# Side-chain substitutions in a minibinder against a bacterial type 11 methyltransferase

The surface covered by the binder on its target, a bacterial type 11 methyltransferase, consisted mostly of loops, with nonpolar side chains lying among polar and charged groups.

Target sequence: MLLDPKFVLEQAQLAQGMSVTDLGAGNVGHFVIPASRIVGENGSVCAVDIQQSALSGIESRALLEGLSNIQYLQGDIERENGVNLPSSSQDIVLIVNNLGISKHKDKIASEALRLAKVSGKVVVVDWKPSGAIFGLGPKQEDRVSKEESIKLFASKNFKIDKIFNAGTSHWGFIAVRVA

Starting sequence of the 63-residue minibinder: SELREKIIKLIRKLADPKYVGEFIKRLEKMNDSELKEFKDTLMYLDDKSKRARRRRRRDRRRR

Predicted starting complex, target first:
Amino acid sequence: MLLDPKFVLEQAQLAQGMSVTDLGAGNVGHFVIPASRIVGENGSVCAVDIQQSALSGIESRALLEGLSNIQYLQGDIERENGVNLPSSSQDIVLIVNNLGISKHKDKIASEALRLAKVSGKVVVVDWKPSGAIFGLGPKQEDRVSKEESIKLFASKNFKIDKIFNAGTSHWGFIAVRVA
Amino acid sequence: SELREKIIKLIRKLADPKYVGEFIKRLEKMNDSELKEFKDTLMYLDDKSKRARRRRRRDRRRR
Repeated sequence: MLLDPKFVLEQAQLAQGMSVTDLGAGNVGHFVIPASRIVGENGSVCAVDIQQSALSGIESRALLEGLSNIQYLQGDIERENGVNLPSSSQDIVLIVNNLGISKHKDKIASEALRLAKVSGKVVVVDWKPSGAIFGLGPKQEDRVSKEESIKLFASKNFKIDKIFNAGTSHWGFIAVRVA
Repeated sequence: SELREKIIKLIRKLADPKYVGEFIKRLEKMNDSELKEFKDTLMYLDDKSKRARRRRRRDRRRR
């Protein structure tokens, strides 16, 4: 599998009753929809995207699948306080395929830190720099290494908890907010 | 099938042309559940590619 959302969410130990936010969710709900099923009606999922049309796409798919525990927030993950959610409110924050393409990686990491509870987890997943697997994914200039990303998150109030392969083309790690 | 045709169109759009044939051959080994998951993954990746292009345009303008 190129990128399996259920496997990634399992690595984060996403469980029933949790709150999870997908930063830069896109229009498919690739992580949002499976996350909604896992956390159940007593948990919550927040889909954040700068484009309202993307959020409408997820909402339409969620409605067809009978899912009612998803919030849709238009926000800019590349800005401090760009996401209209309370600080320290989320059990899990997802950053998938959004770090490498950003010129404001520091801002994304800071906003994820702000949103995560103390002891909460940020899951970071992005394309491996060696992009020859079927030639898929962004150009090399729009990729970021796992090592550079870990260094970024470790420079903040995160402890790196777990490093994993998120499929054949993606690396992943979990950063735990320590303060 | 209609599902396979959509997947092939996405593969041709997203993949390096030299790997398209190998990529399409892998579809022959997938059941319908696997094909649906694969299509969703490709659509997700296509959306992210469009986002990268939009971000580069925004960054060229002053904020």

All structures and effects on binding were computed, not measured.

In the starting design, binder helix 2 rested against target Phe134, while helix 3 ran from target Leu2 and Arg61, past Trp127 and Ile101, to Glu78 and Asp142. Each mutant was built from and compared with the current lead, the best design up to that point.

## Mutant 1: p.Tyr19Asp, p.Asp40Glu and p.Lys48Phe

Computed binding went up with p.Tyr19Asp in helix 2 and p.Asp40Glu and p.Lys48Phe in helix 3. Lys48 had donated a hydrogen bond to the backbone of target Gly24, whereas Phe48 nestled among target Asn97, Ile101, Trp127 and Pro138. The longer Glu40 kept the salt bridge to target Arg61 and also reached Val28 and His30, hydrogen-bonding to the latter. Binder residue 19 shifted from target Phe134 to Ile133.

Better packing probably helped, although no substitution could be credited separately. All three were carried forward.

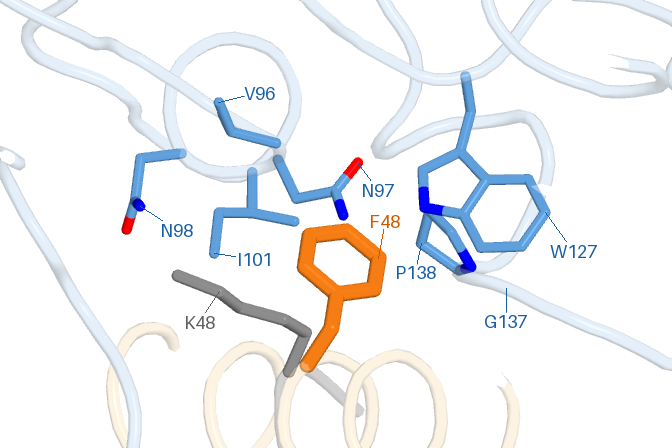
Binder p.Lys48Phe (old side chain gray, new orange) is shown with target Asn97, Ile101, Trp127 and Pro138 (blue). Here and below, any dashes link polar atoms that lie close in one sampled model; the text counts only contacts that most of the models share.

## Mutant 2: p.Leu45Val and p.Asp59Asn

The helix 3 pair p.Leu45Val and p.Asp59Asn left predicted binding essentially unchanged. The smaller Val45 retained target Trp127 but no longer reached Leu2. Asn59 stayed against target Lys103 while removing a negative charge near Glu78. Lost packing and relieved repulsion may have cancelled, and the current lead stood.

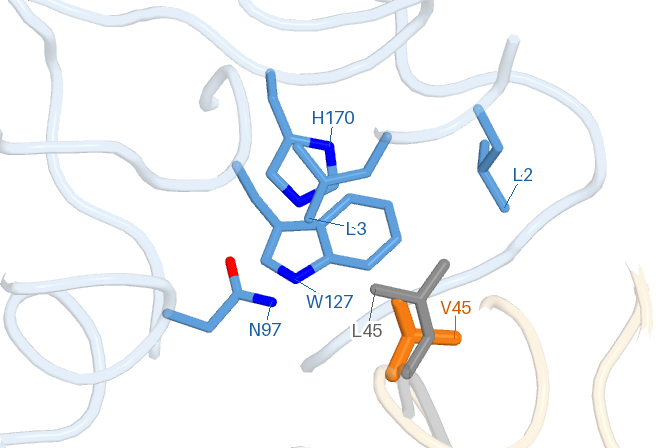
Binder p.Leu45Val is shown with target Leu2, Leu3 and Trp127.

## Mutant 3: p.Asp16Leu, p.Arg26Ser and p.Arg62Tyr

Computed binding held steady after p.Asp16Leu, p.Arg26Ser and p.Arg62Tyr. Binder loop residue 16 only grazed the target before and after, and residue 26 in helix 2 had no lasting contact in either form. In the binder's tail, Tyr62 gave up the arginine's salt bridge to target Asp76, suggesting that this pairing was dispensable. None was retained.

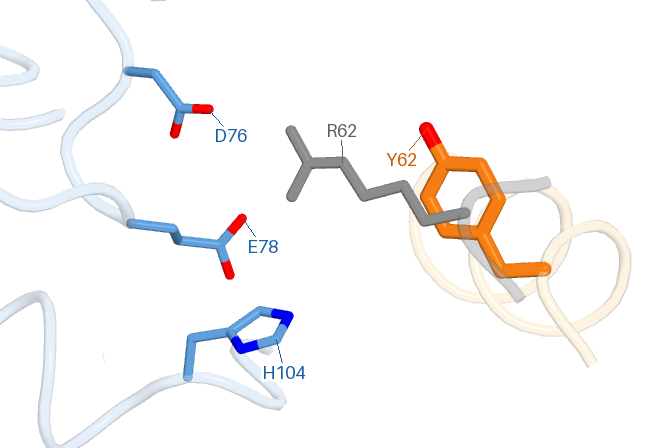
Binder p.Arg62Tyr is shown with target Asp76, Glu78 and His104.

## Mutant 4: p.Asp59Tyr

Predicted binding was stronger with p.Asp59Tyr, late in helix 3. Aspartate had touched target Lys103 while holding a like charge close to Glu78. Tyrosine instead hydrogen-bonded to Glu78 and the Lys103 backbone, and also lay against target Ser102 and His104. Since neutral asparagine had brought no gain, albeit alongside another substitution, the ring and hydroxyl probably offered more than charge removal. This mutant became the current lead.

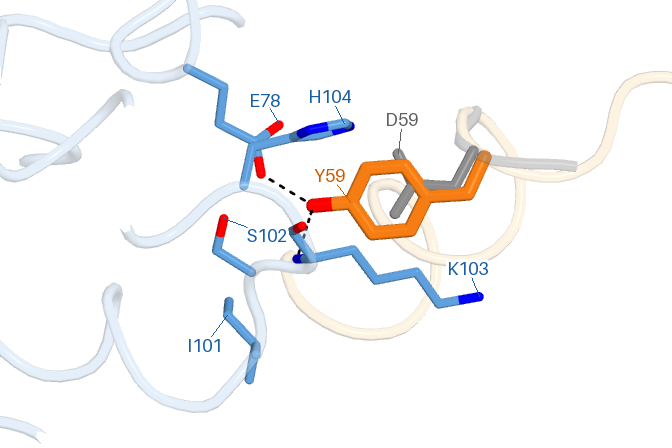
Binder p.Asp59Tyr is shown with target Glu78, Ser102, Lys103 and His104.

## Mutant 5: p.Ser49Leu

With p.Ser49Leu, midway along helix 3, computed binding went up. Serine had made no persistent contact, but leucine reached target Gly137. Glycine leaves its backbone accessible, so a larger nonpolar group plausibly fitted against it. Elsewhere, binder Arg51 gained a salt bridge to target Asp49, while binder Arg55 lost its bridge to target Glu78. Leu49 was kept.

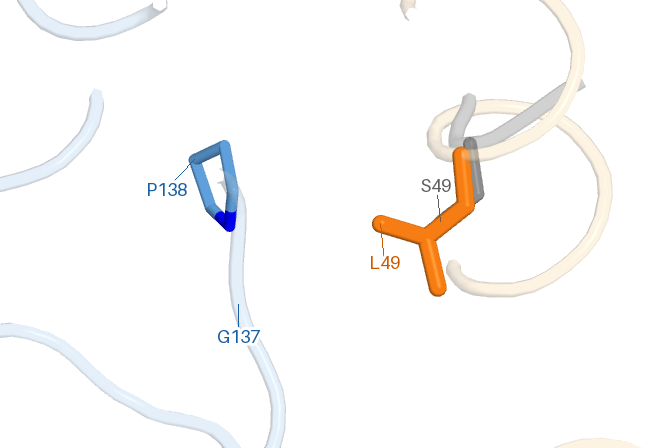
Binder p.Ser49Leu is shown with target Gly137 and Pro138.

## Mutant 6: p.Glu22Ser and p.Leu45Ile

Combining p.Glu22Ser and p.Leu45Ile gave stronger predicted binding. In helix 2, Ser22 brushed target Phe134, where glutamate had lacked a stable partner. Ile45 remained on target Trp127 but lost the leucine's contact with Leu136. These contacts did not explain the gain. Both substitutions entered the current lead.

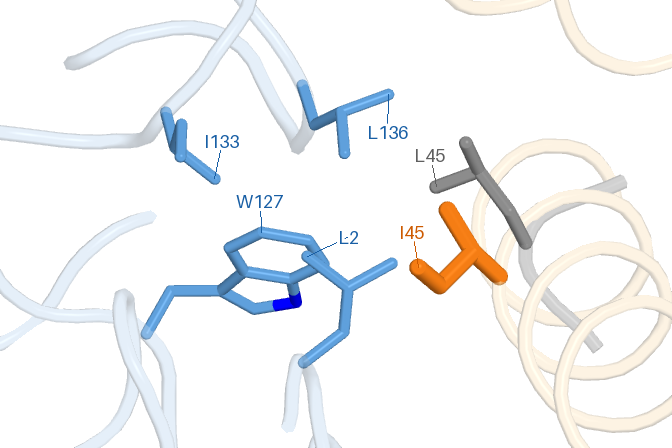
Binder p.Leu45Ile is shown with target Trp127 and Leu136.

## Mutant 7: p.Thr41Val and p.Arg51Tyr

Computed binding went down when helix 3 carried p.Thr41Val and p.Arg51Tyr. Val41 added target Leu3 and His30 to the threonine's contact with Leu2. Tyr51 stayed against target Ile101 and met Gln51 but, being uncharged, could not preserve the salt bridge to Asp49. Either substitution could have been responsible, and both were discarded.

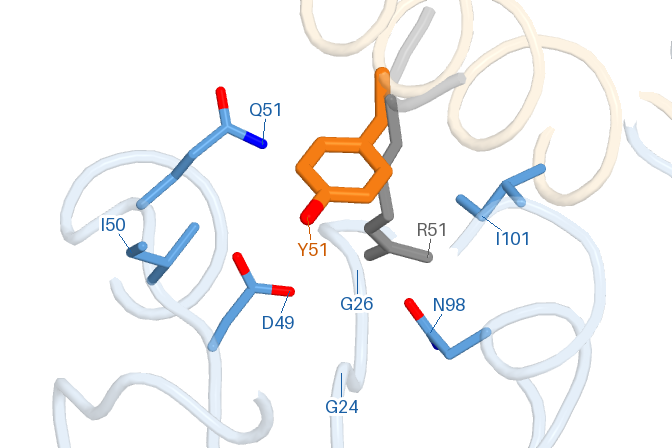
Binder p.Arg51Tyr is shown with target Asp49, Gln51 and Ile101.

## Mutant 8: p.Arg51Tyr and p.Arg56Phe

Pairing p.Arg51Tyr with p.Arg56Phe made predicted binding much weaker. Tyr51 again forfeited the salt bridge to target Asp49. Further along helix 3, Arg56 had paired with target Glu141 and Asp142, whereas Phe56 merely skimmed Lys103. Binder Tyr59 also lost part of its hold on the target. The rings apparently could not replace positive charges facing acidic residues, so the current lead was unchanged.

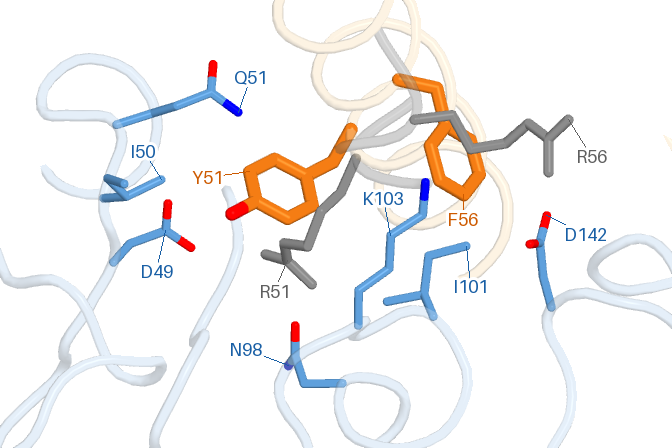
Binder p.Arg51Tyr and p.Arg56Phe are shown with target Asp49, Gln51, Lys103 and Asp142.

## Mutant 9: p.Leu14Ala and p.Phe48Asp

After p.Leu14Ala and p.Phe48Asp, computed binding went down sharply. Residue 14, in binder helix 1, remained marginal to the interface. Asp48 hydrogen-bonded to target Asn97 but abandoned Ile101, Trp127 and Pro138. Lost packing, together with the cost of stripping water from a carboxylate among nonpolar neighbors, was the likeliest cause. Neither substitution was kept.

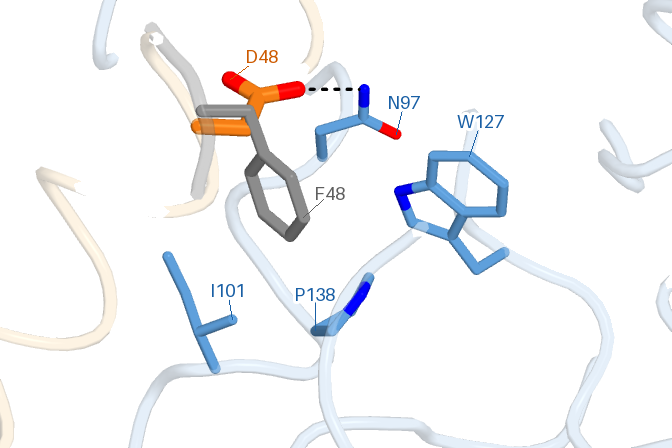
Binder p.Phe48Asp is shown with target Asn97, Ile101, Trp127 and Pro138.

## Mutant 10: p.Tyr44Trp, p.Phe48Lys and p.Arg58Gly

Predicted binding was far weaker with p.Tyr44Trp, p.Phe48Lys and p.Arg58Gly, all in helix 3. Trp44 kept the tyrosine's neighbors and added target Val28 and Asn97. Lys48 exchanged the ring's packing for hydrogen bonds to the target backbone at Gly24 and Val96. Gly58 lost only faint contacts, although glycine can destabilize a helix, and adjacent Tyr59 lost its hydrogen bond to target Glu78.

The result fitted a nonpolar preference at position 48 without isolating it. The mutant was set aside.

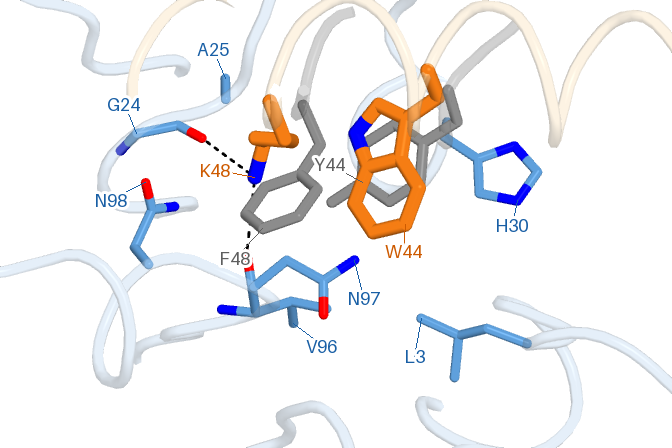
Binder p.Tyr44Trp and p.Phe48Lys are shown with target Gly24, His30, Val96 and Asn97.

## Mutant 11: p.Ala15Ser and p.Leu42Ile

The substitutions p.Ala15Ser and p.Leu42Ile sent computed binding down. Loop residue Ser15, like alanine, lightly touched target Phe134 and Leu136, and residue 42 in helix 3 stayed peripheral. However, the backbone hydrogen bond between binder Asp16 and target Phe134 disappeared, perhaps reflecting a disturbed loop. The current lead was retained.

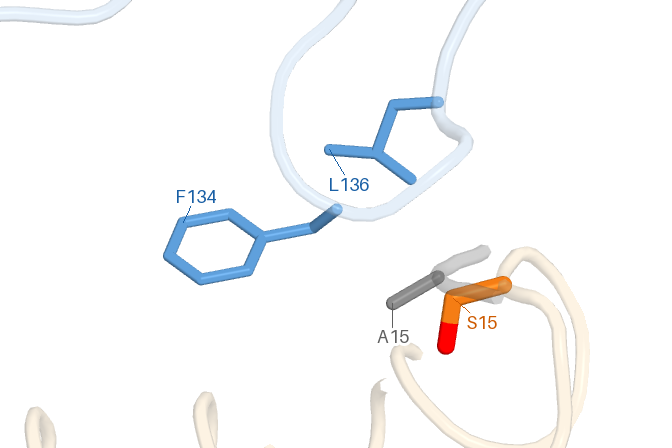
Binder p.Ala15Ser is shown with target Phe134 and Leu136.

## Mutant 12: p.Arg26Ala and p.Asp47Asn

Weaker predicted binding followed p.Arg26Ala and p.Asp47Asn. In the current lead, Arg26 lay against target Phe134, which alanine did not reach. In helix 3, Asn47 preserved the aspartate's hydrogen bonds to the side chain and backbone of target Asn27. Either the lost packing or the altered charges may have mattered, and both substitutions were dropped.

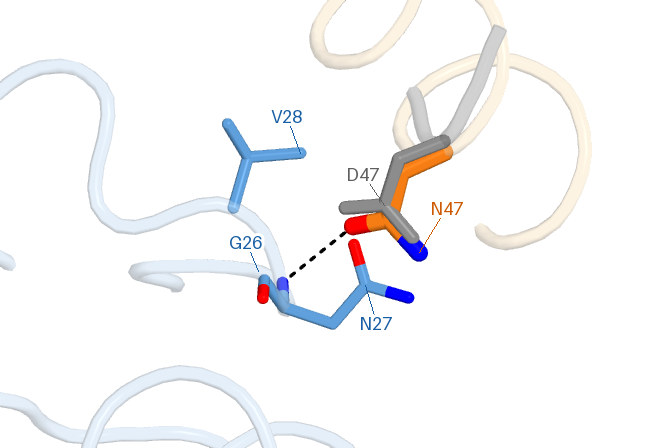
Binder p.Asp47Asn is shown with target Gly26, Asn27 and Val28.

## Mutant 13: p.Thr41Val

On its own, p.Thr41Val made computed binding go down. Exchanging a hydroxyl for a methyl moved this residue's contact from target Leu2 to Ile133. Binder Asp16 lost its backbone hydrogen bond to target Phe134, and binder Asp19 and Phe23 came away from target Phe134 and Leu136, respectively. The binder seemed to have shifted, so valine may also have contributed to the decline in mutant 7. Thr41 stayed.

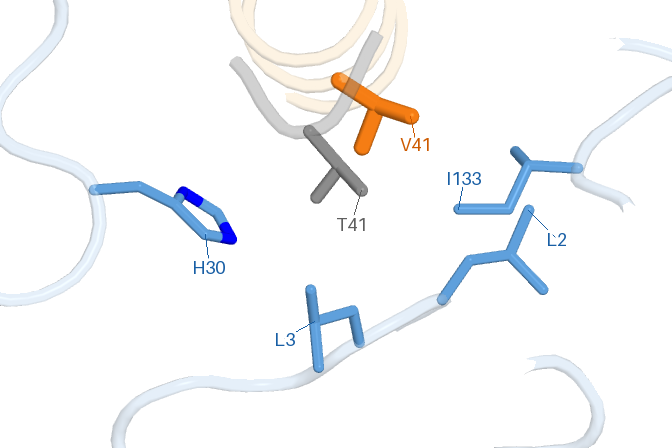
Binder p.Thr41Val is shown with target Leu2 and Ile133.

## Mutant 14: p.Phe38Leu and p.Phe48Met

Together, p.Phe38Leu and p.Phe48Met produced stronger predicted binding. Leu38, early in helix 3, touched target Leu2 more lightly than phenylalanine had. Met48 kept target Asn97, Trp127 and Pro138 but released Ile101. Meanwhile, binder Arg51 traded its salt bridge with target Asp49 for packing against Asn98, and binder Arg58 paired with target Asp76.

Flexible, nonpolar methionine may have let its neighbors settle differently, though its effect was not separated from that of Leu38. Both were carried forward.

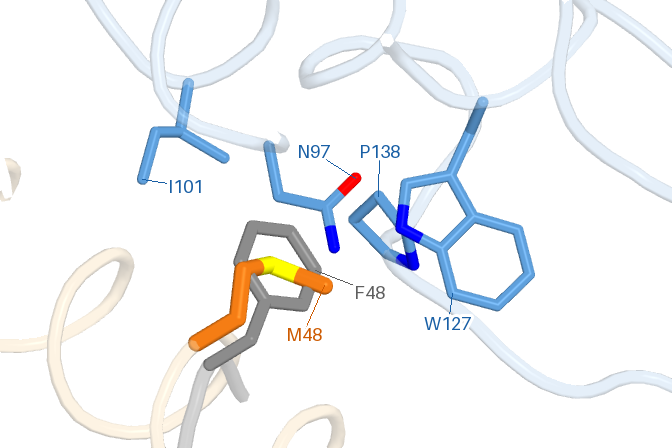
Binder p.Phe48Met is shown with target Asn97, Ile101, Trp127 and Pro138.

## Mutant 15: p.Asp47Thr, p.Arg55His and p.Arg56Asn

Computed binding went down with p.Asp47Thr, p.Arg55His and p.Arg56Asn. Thr47 still hydrogen-bonded to the side chain of target Asn27, but no longer to its backbone. Arg55 had formed a salt bridge with target Glu78 and hydrogen-bonded to Asn98, while binder Arg56 had paired with target Asp142. Their shorter replacements made only glancing contacts, presumably lacking both reach and charge. None was adopted.

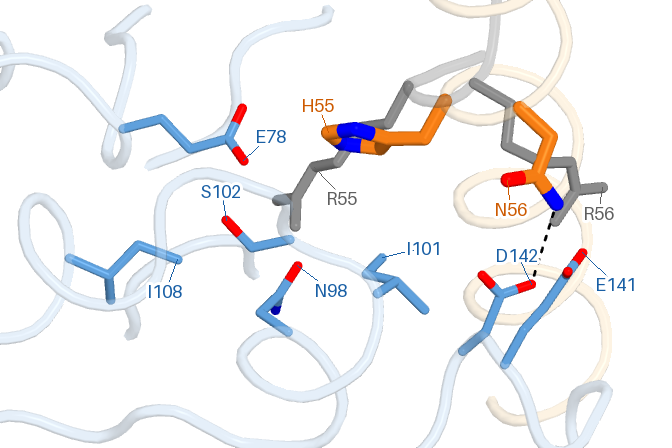
Binder p.Arg55His and p.Arg56Asn are shown with target Glu78, Asn98, Ile101 and Asp142.

## Mutant 16: p.Tyr44Phe and p.Leu49Ile

Predicted binding was about the same with p.Tyr44Phe and p.Leu49Ile. Like tyrosine, Phe44 sat among target Leu3, His30, Phe31 and Val96, suggesting that the hydroxyl added little. Leu49 had by now settled on target Pro138, and isoleucine covered both that residue and Gly137. The current lead was not replaced.

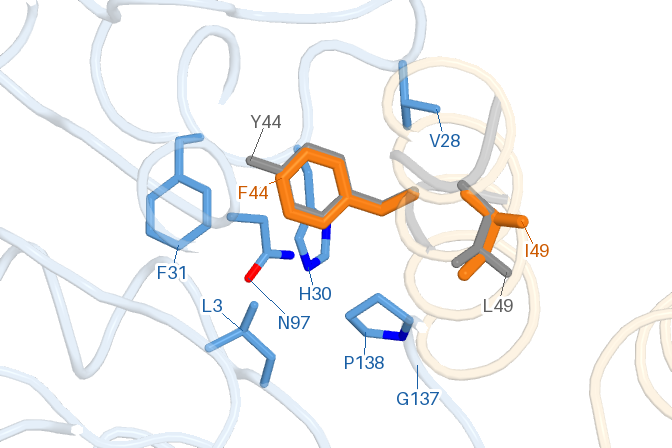
Binder p.Tyr44Phe and p.Leu49Ile are shown with target His30, Phe31, Gly137 and Pro138.

## The final design and what the predictions favored

Mutant 14 was the best design overall, with far stronger predicted binding than the start and a confidently modelled interface. Relative to the start, it carried p.Tyr19Asp, p.Glu22Ser, p.Phe38Leu, p.Asp40Glu, p.Leu45Ile, p.Lys48Met, p.Ser49Leu and p.Asp59Tyr.

Final sequence: SELREKIIKLIRKLADPKDVGSFIKRLEKMNDSELKELKETLMYIDDMLKRARRRRRRYRRRR

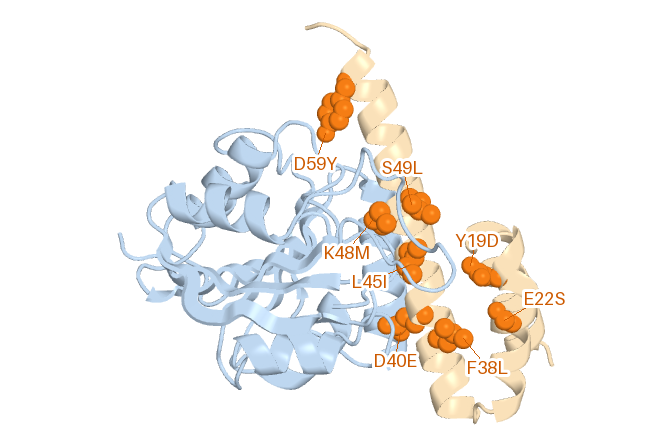
The final complex is shown with the target pale blue, the binder pale orange and the substituted side chains as orange spheres.

Binder helix 3 carried most of the interface, and the predictions favored nonpolar packing at its center. Suitable choices were tyrosine or phenylalanine at 44 against target Phe31 and Val96, isoleucine at 45 and methionine or phenylalanine at 48 against Trp127, and leucine or isoleucine at 49 over Gly137 and Pro138. Leu49 improved computed binding on its own, as did Tyr59, facing target Glu78 and Lys103.

Around this center, the favored designs placed binder Glu40 by target His30 and Arg61, binder Asp47 by target Asn27, and arginines at 51, 55, 56 and 58 along the target's polar and acidic surface. They also kept binder Asp16, Phe23 and Arg26 against target Phe134.

The predictions disfavored valine at 41. On the less direct evidence of combined substitutions, they also argued against placing a charge at 48, disturbing the loop around Asp16, or exchanging the arginines of helix 3 for aromatic or short side chains.